User: Here is the target, a DUF1844 domain-containing protein from unclassified Spirochaetota: MNRIGFNFVSYIMLLYQSGLIALGRIPNPLSTEVDLDIEETKSILDLLEMLKEKTAGNLDDEEIRTLDMVSETLRNGYIEELSKAATENKDRSSNEIDEGDEFEVH
And the starting nanobody: QVQLQESGGGLVQPGGSLRLSCIASGRTSGIFATGWFRQVPGKERTFVSGIRWVFGITYYVNSVKGRFTISRDRAKNTVYLQMNSLKPEDTAVYYCAAYDFLLQEFYWGQGTQVTVSS

This is the structural model for those sequences.
């Protein structure tokens, strides 16, 4: 039997990879495409928060560190992508003109 | 160690429909996504559609968007590909595939022939 079993840490790492794919940080292994899915990212973050709540007091140190690291990394990526989307909307508004609108140069 | 069994292929006229099924058995823990690839003679397998097991997110190659629908039945460990408005260029051997993230391995079914001819 393969001793790399499915446990809490490996499940959290699966969610981490799902989050990285949803954030467009790594390619989807089936399509090989890199795509951003903000709503899926948010859903994964909500799942991680639910796991923190349901497992409180029942995790060892490695499990706690893994859950916290994955949650923080994905949350920071989520915030980053929300910020990029807001900036892109402003740039798209002004970027439709084909000549030098210098509003973003300043 | 996951085994995939496909069914539902066949001969159909252009504009017709087929539904492919892929039943997964064995060790399915660690499976990140299940999907469909297709292959015509002399070419590489190409991605058609996939579904992630977490939240059931679906994705498609552009040429099948709006015509094909991937879905799942968790209770049966089965993934379906509903193929509507079939065209002759959809003719291929269709393979079910599953990706195990923990082992970083693909598992493949045996393939099922789909033939669309007038």
How does it sit?

Expert: All structures and outcomes here come from computational prediction, not measurement. Numbering runs sequentially along each chain, without an antibody scheme.

The binder's A33, F37, F47, Y59, Y99 and F106 gather around the target's N28–S31 loop. Along the target's helices, binder F32 meets S18 and I21, V54 meets L15, F101 meets L14 and Q17, and F55 covers S43, I44 and L47. Binder R52 forms a salt bridge with target E40.

User: Should the changes G30D, F101Y and L103F be avoided?

Expert: Together, yes: predicted binding drops sharply. In the incumbent, our best design so far, G30 grazes target F6, F101 rests on target L14 and Q17, and L103 has no stable contact. The candidate has no reliable pose, so the cause is unclear.

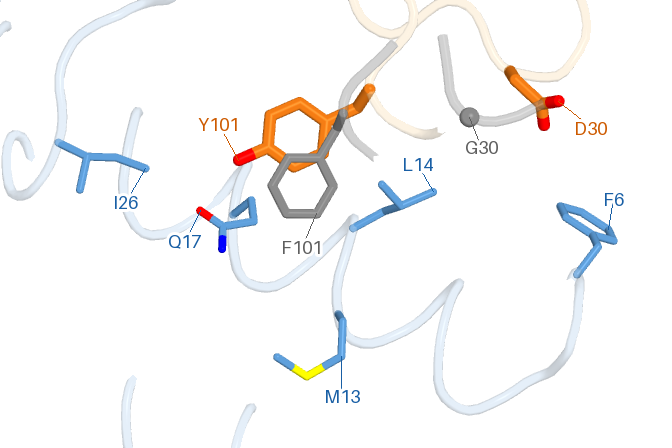
F101Y and G30D near target F6, L14 and Q17, with old side chains gray, new ones orange and target residues blue. Here and below, any dashes link polar atoms that lie close in one sampled model; a bond that most other predictions lack is treated as absent in the text.

User: After R27M, A33I and Y99M, does the binder bind more or less avidly?

Expert: Far less avidly, the prediction suggests. R27 makes no lasting contact, but A33 lies against target L30 and Y99 against target P29. Reshaping both may spoil the fit around that loop, though no dependable pose emerges to show it.

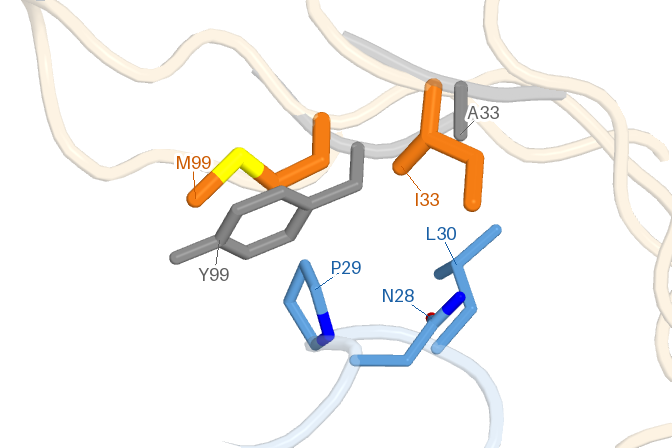
A33I and Y99M beside target N28, P29 and L30.

User: Does binding get worse or better with S29W and G50F?

Expert: Much worse, by prediction. S29 originally touches target F6, and G50 just brushes target L30. A ring might not fit where glycine sat, but the pose is uncertain and neither change is isolated.

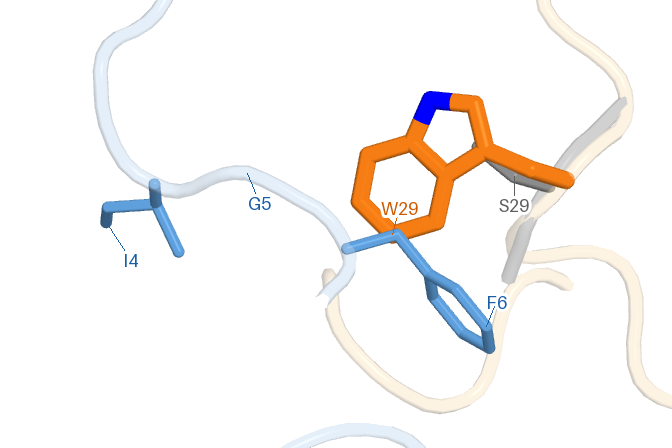
S29W near target I4, G5 and F6, with the variant laid onto the earlier pose.

User: Is binding preserved, improved or reduced following A33Y, R52F and Y99I?

Expert: Greatly reduced, as modelled, with no convincing pose. The candidate alters two contacts with the target's P29–L30 stretch and removes the charge that pairs with target E40. Any of these could contribute.

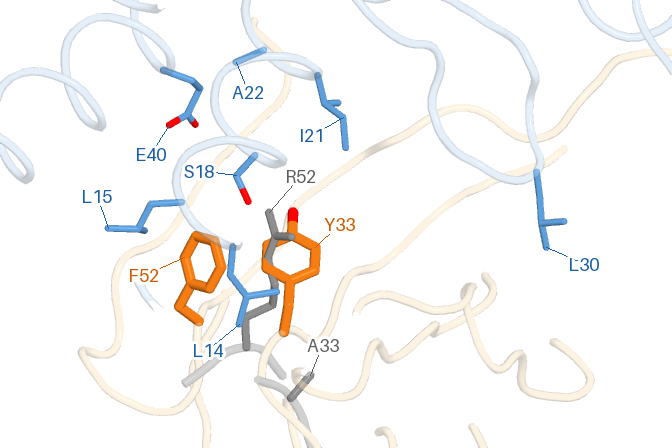
R52F and A33Y with target I21, L30 and E40.

User: Does the T34S, Y99F, L102A candidate bind more tightly than the incumbent?

Expert: No, predicted binding is weaker. Position 34 still skims target L30, F99 keeps tyrosine's contact with target P29, and A102 no longer reaches target S10. The missing hydroxyl at 99 could matter, but these contacts don't establish that.

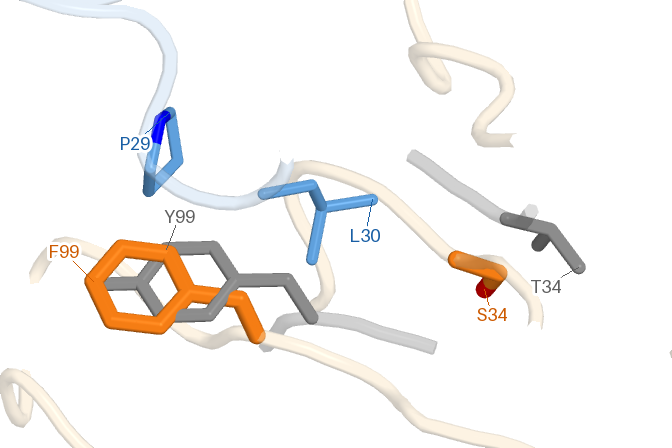
Y99F and T34S beside target P29 and L30.

User: Should F55T be avoided?

Expert: Yes, computed binding drops. F55 spans target S43, I44 and L47, whereas threonine touches only target E40, and the binder's V54 also loses target L15. This largely hydrophobic helical patch seems to need a bigger nonpolar side chain.

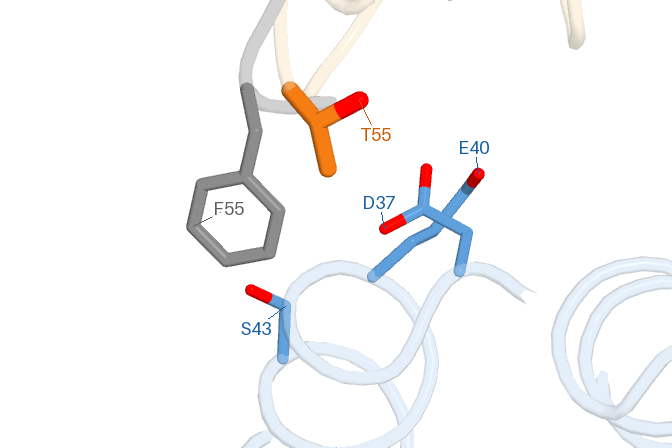
F55T near target D37, E40 and S43, with the old binder laid onto the new pose.

User: After L102S, is binding more or less avid?

Expert: Apparently neither; the prediction is about unchanged. Serine gives up leucine's contact with target S10, while the binder's F101 picks up target P29. The leucine appears dispensable, and the incumbent stays.

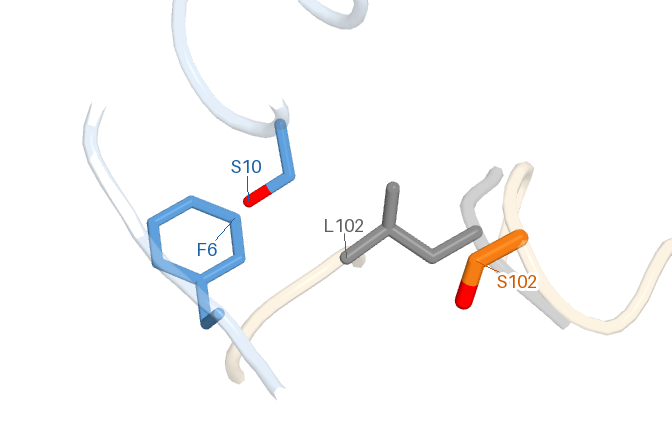
L102S near target F6 and S10.

User: Do F32R, L102Y and L103V make binding worse or better?

Expert: Most likely far worse, with no trustworthy pose predicted. F32 normally nestles against target S18, I21 and P29, a mostly nonpolar setting that may suit arginine poorly. The two accompanying CDR3 changes leave that unproven.

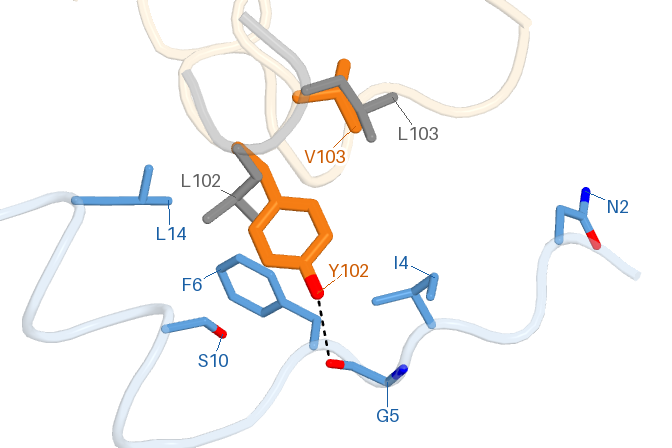
L102Y and L103V near target F6, S10 and L14.

User: Is binding preserved, improved or reduced following I57V and L102D?

Expert: Improved, according to the prediction. V57 keeps isoleucine's contact with target E40. D102 trades the contact with target S10 for a salt bridge to target R3, while the binder's F101 loses target L14. The new charge pair is a plausible reason, though neither change is tested alone. Both carry forward in the new incumbent.

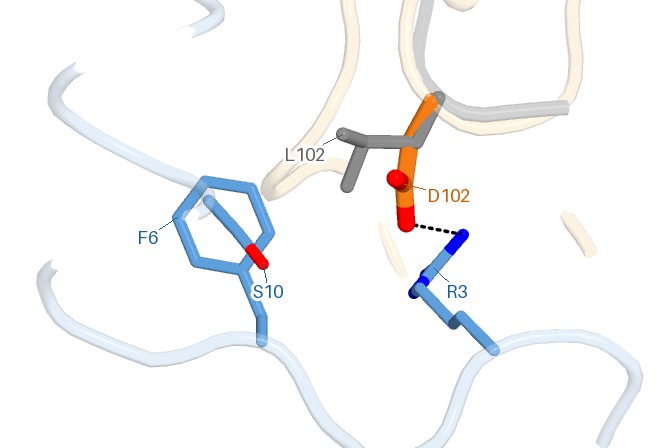
L102D with target R3, F6 and S10.

User: With G30P, Y59K and F101W, does the candidate bind more tightly than that incumbent?

Expert: No, it is expected to bind more weakly. P30 settles on target F6, and W101 keeps target Q17 while exchanging I21 for I26 and P29. K59 forms salt bridges with target E33 and D35, but abandons tyrosine's hydrogen bond to target N28 and packing on S31. The binder's S29, R52 and F106 also lose contacts. The added charge pairs seem not to cover these losses.

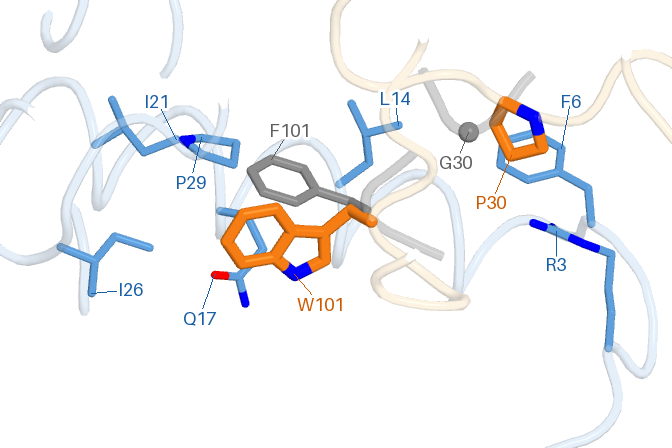
F101W and G30P with target F6, Q17, I26 and P29.

User: Should Y59R and Y99S be avoided?

Expert: As a pair, yes: modelled binding falls steeply. R59 pairs with target D35 but leaves N28 and S31. S99 still touches target P29, yet the pose shifts and the binder's F101 loses target Q17. Both candidates with a positive charge at 59 lose the N28 hydrogen bond, which suggests tyrosine helps seat the loop, though both carry other changes.

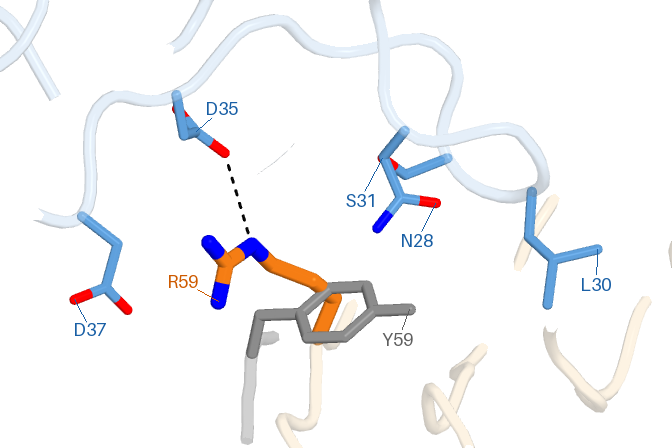
Y59R near target N28, S31 and D35.

User: After F32W and T34M, does it bind more or less avidly?

Expert: Much less avidly, in the prediction. W32 keeps target I21 and P29, adds L30 and hydrogen-bonds to S18, while M34 still hardly meets L30. In CDR2, however, V54 loses target L15, F55 loses target S43, and R52 no longer packs against target E40. The bulkier residues may push their neighbors out of place.

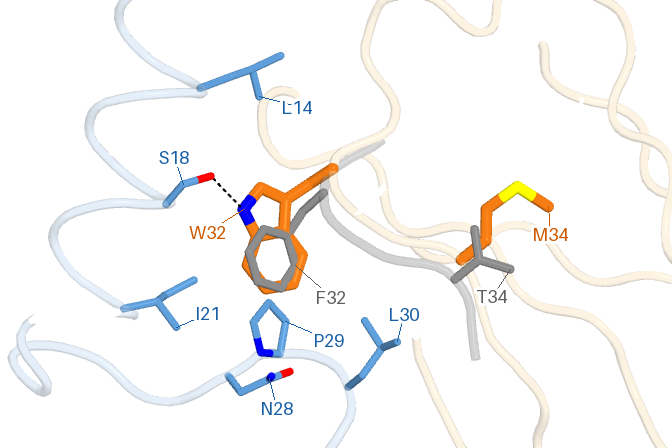
F32W and T34M among target S18, I21, P29 and L30.

User: Does binding get worse or better with T34G, R52Y and V57A?

Expert: Far worse is the prediction. T34 is only marginally in touch with target L30, but R52 and V57 both lie against target E40, and tyrosine cannot form the salt bridge. Without a credible pose, that explanation is tentative.

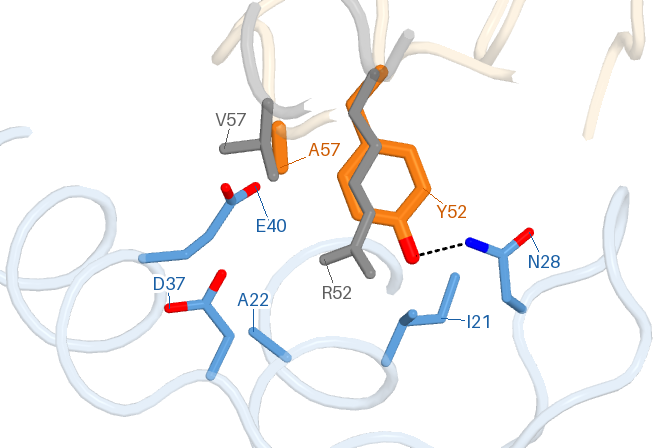
R52Y and V57A near target I21, D37 and E40.

User: Is binding preserved, improved or reduced following F32L?

Expert: Predicted binding improves. Phenylalanine touches target S18, I21 and P29, while leucine sits on L14 and S18. The binder's R52 gains target I21, and its F101 gains target M13 and L14. A smaller hydrophobic residue probably lets its neighbors settle against the helix. F32L joins the incumbent.

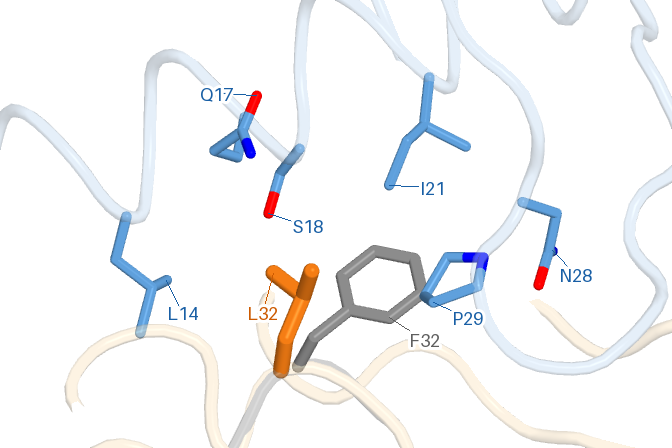
F32L among target L14, S18, I21 and P29.

User: Does the S29F candidate bind more tightly than the incumbent?

Expert: No, computed binding is essentially unchanged. The new ring lies on target F6, as serine does, and the binder's L32 gains target I21. There is apparently room for bulk here, but little reward for it alone, so the change is not kept.

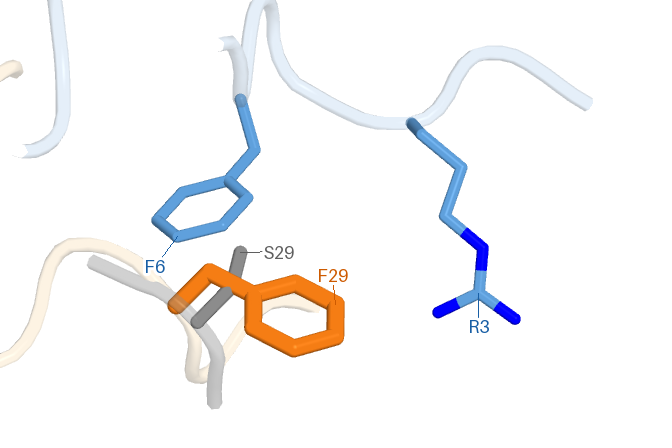
S29F near target R3 and F6.

User: Should R52F on its own be avoided?

Expert: Yes, predicted binding drops heavily. In the incumbent, R52 packs against target I21 and E40 and forms salt bridges with D37 and E40. Phenylalanine retains only I21. This single change strongly suggests that the acidic patch needs a positive partner, consistent with both earlier candidates carrying a ring here.

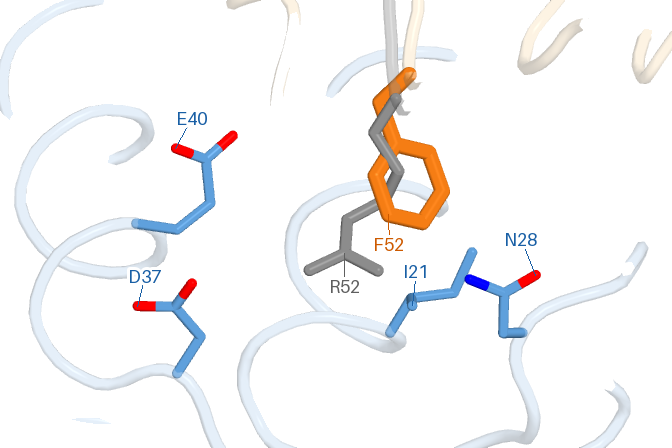
R52F with target I21, D37 and E40.

User: After S29F, R52K and F106L, is binding more or less avid?

Expert: More avid, as predicted, and all three changes carry forward. F29 touches target G5 as well as F6. K52 keeps the salt bridge to target E40 but lets go of D37 and I21, and L106 largely withdraws from target P29 and L30. Elsewhere, the binder's Y99 gains a hydrogen bond to target Q17, F101 leaves that residue, and L32 gains target I21. S29F alone is neutral, so the gain presumably involves the other changes or the combination.

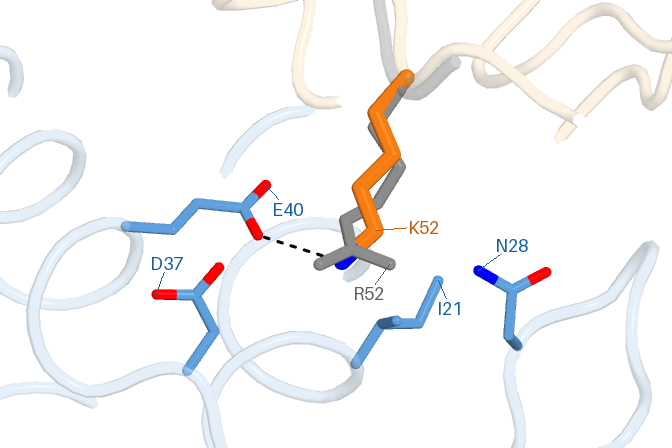
R52K with target I21, D37 and E40.

User: Which design is best overall?

Expert: That last candidate, which carries S29F, F32L, R52K, I57V, L102D and F106L. Its interface is confidently modelled, and it is predicted to bind far better than the start.

Its sequence is: QVQLQESGGGLVQPGGSLRLSCIASGRTFGILATGWFRQVPGKERTFVSGIKWVFGVTYYVNSVKGRFTISRDRAKNTVYLQMNSLKPEDTAVYYCAAYDFDLQELYWGQGTQVTVSS

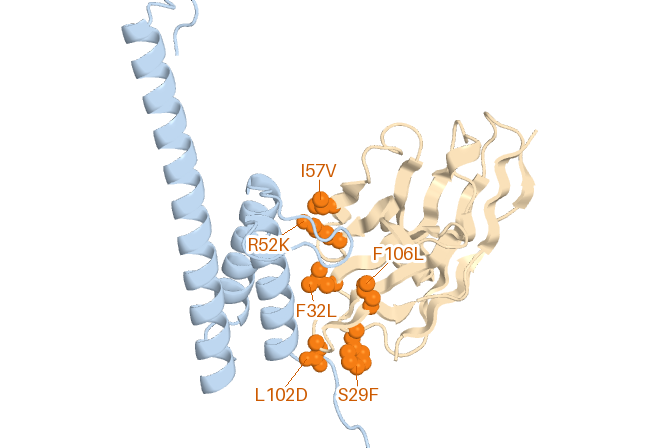
The final complex, with the target pale blue, the binder pale orange and side chains that differ from the start as orange spheres.

User: What does this target want from a binder?

Expert: The predictions favor a positive charge at binder position 52 facing target E40, a large hydrophobic residue at 55 over target I44 and L47, and leucine rather than phenylalanine at 32 against the target's Q17–I21 helical face. Single changes support each of these.

The best model also cradles the target's N28–S31 loop with binder A33, F37, F47, Y59 and Y99, the tyrosines hydrogen-bonding to target N28 and Q17. Binder V54 and F101 cover the target's nonpolar M13–L15 stretch. Positions 29 and 102 look more tolerant, and D102's salt bridge is not among the final model's contacts.

The predictions argue against an aromatic ring at 52 and a small polar residue at 55. More tentatively, since these changes only come in combinations, they disfavor arginine or tryptophan at 32, enlarging A33, and replacing either tyrosine, even in exchange for new salt bridges.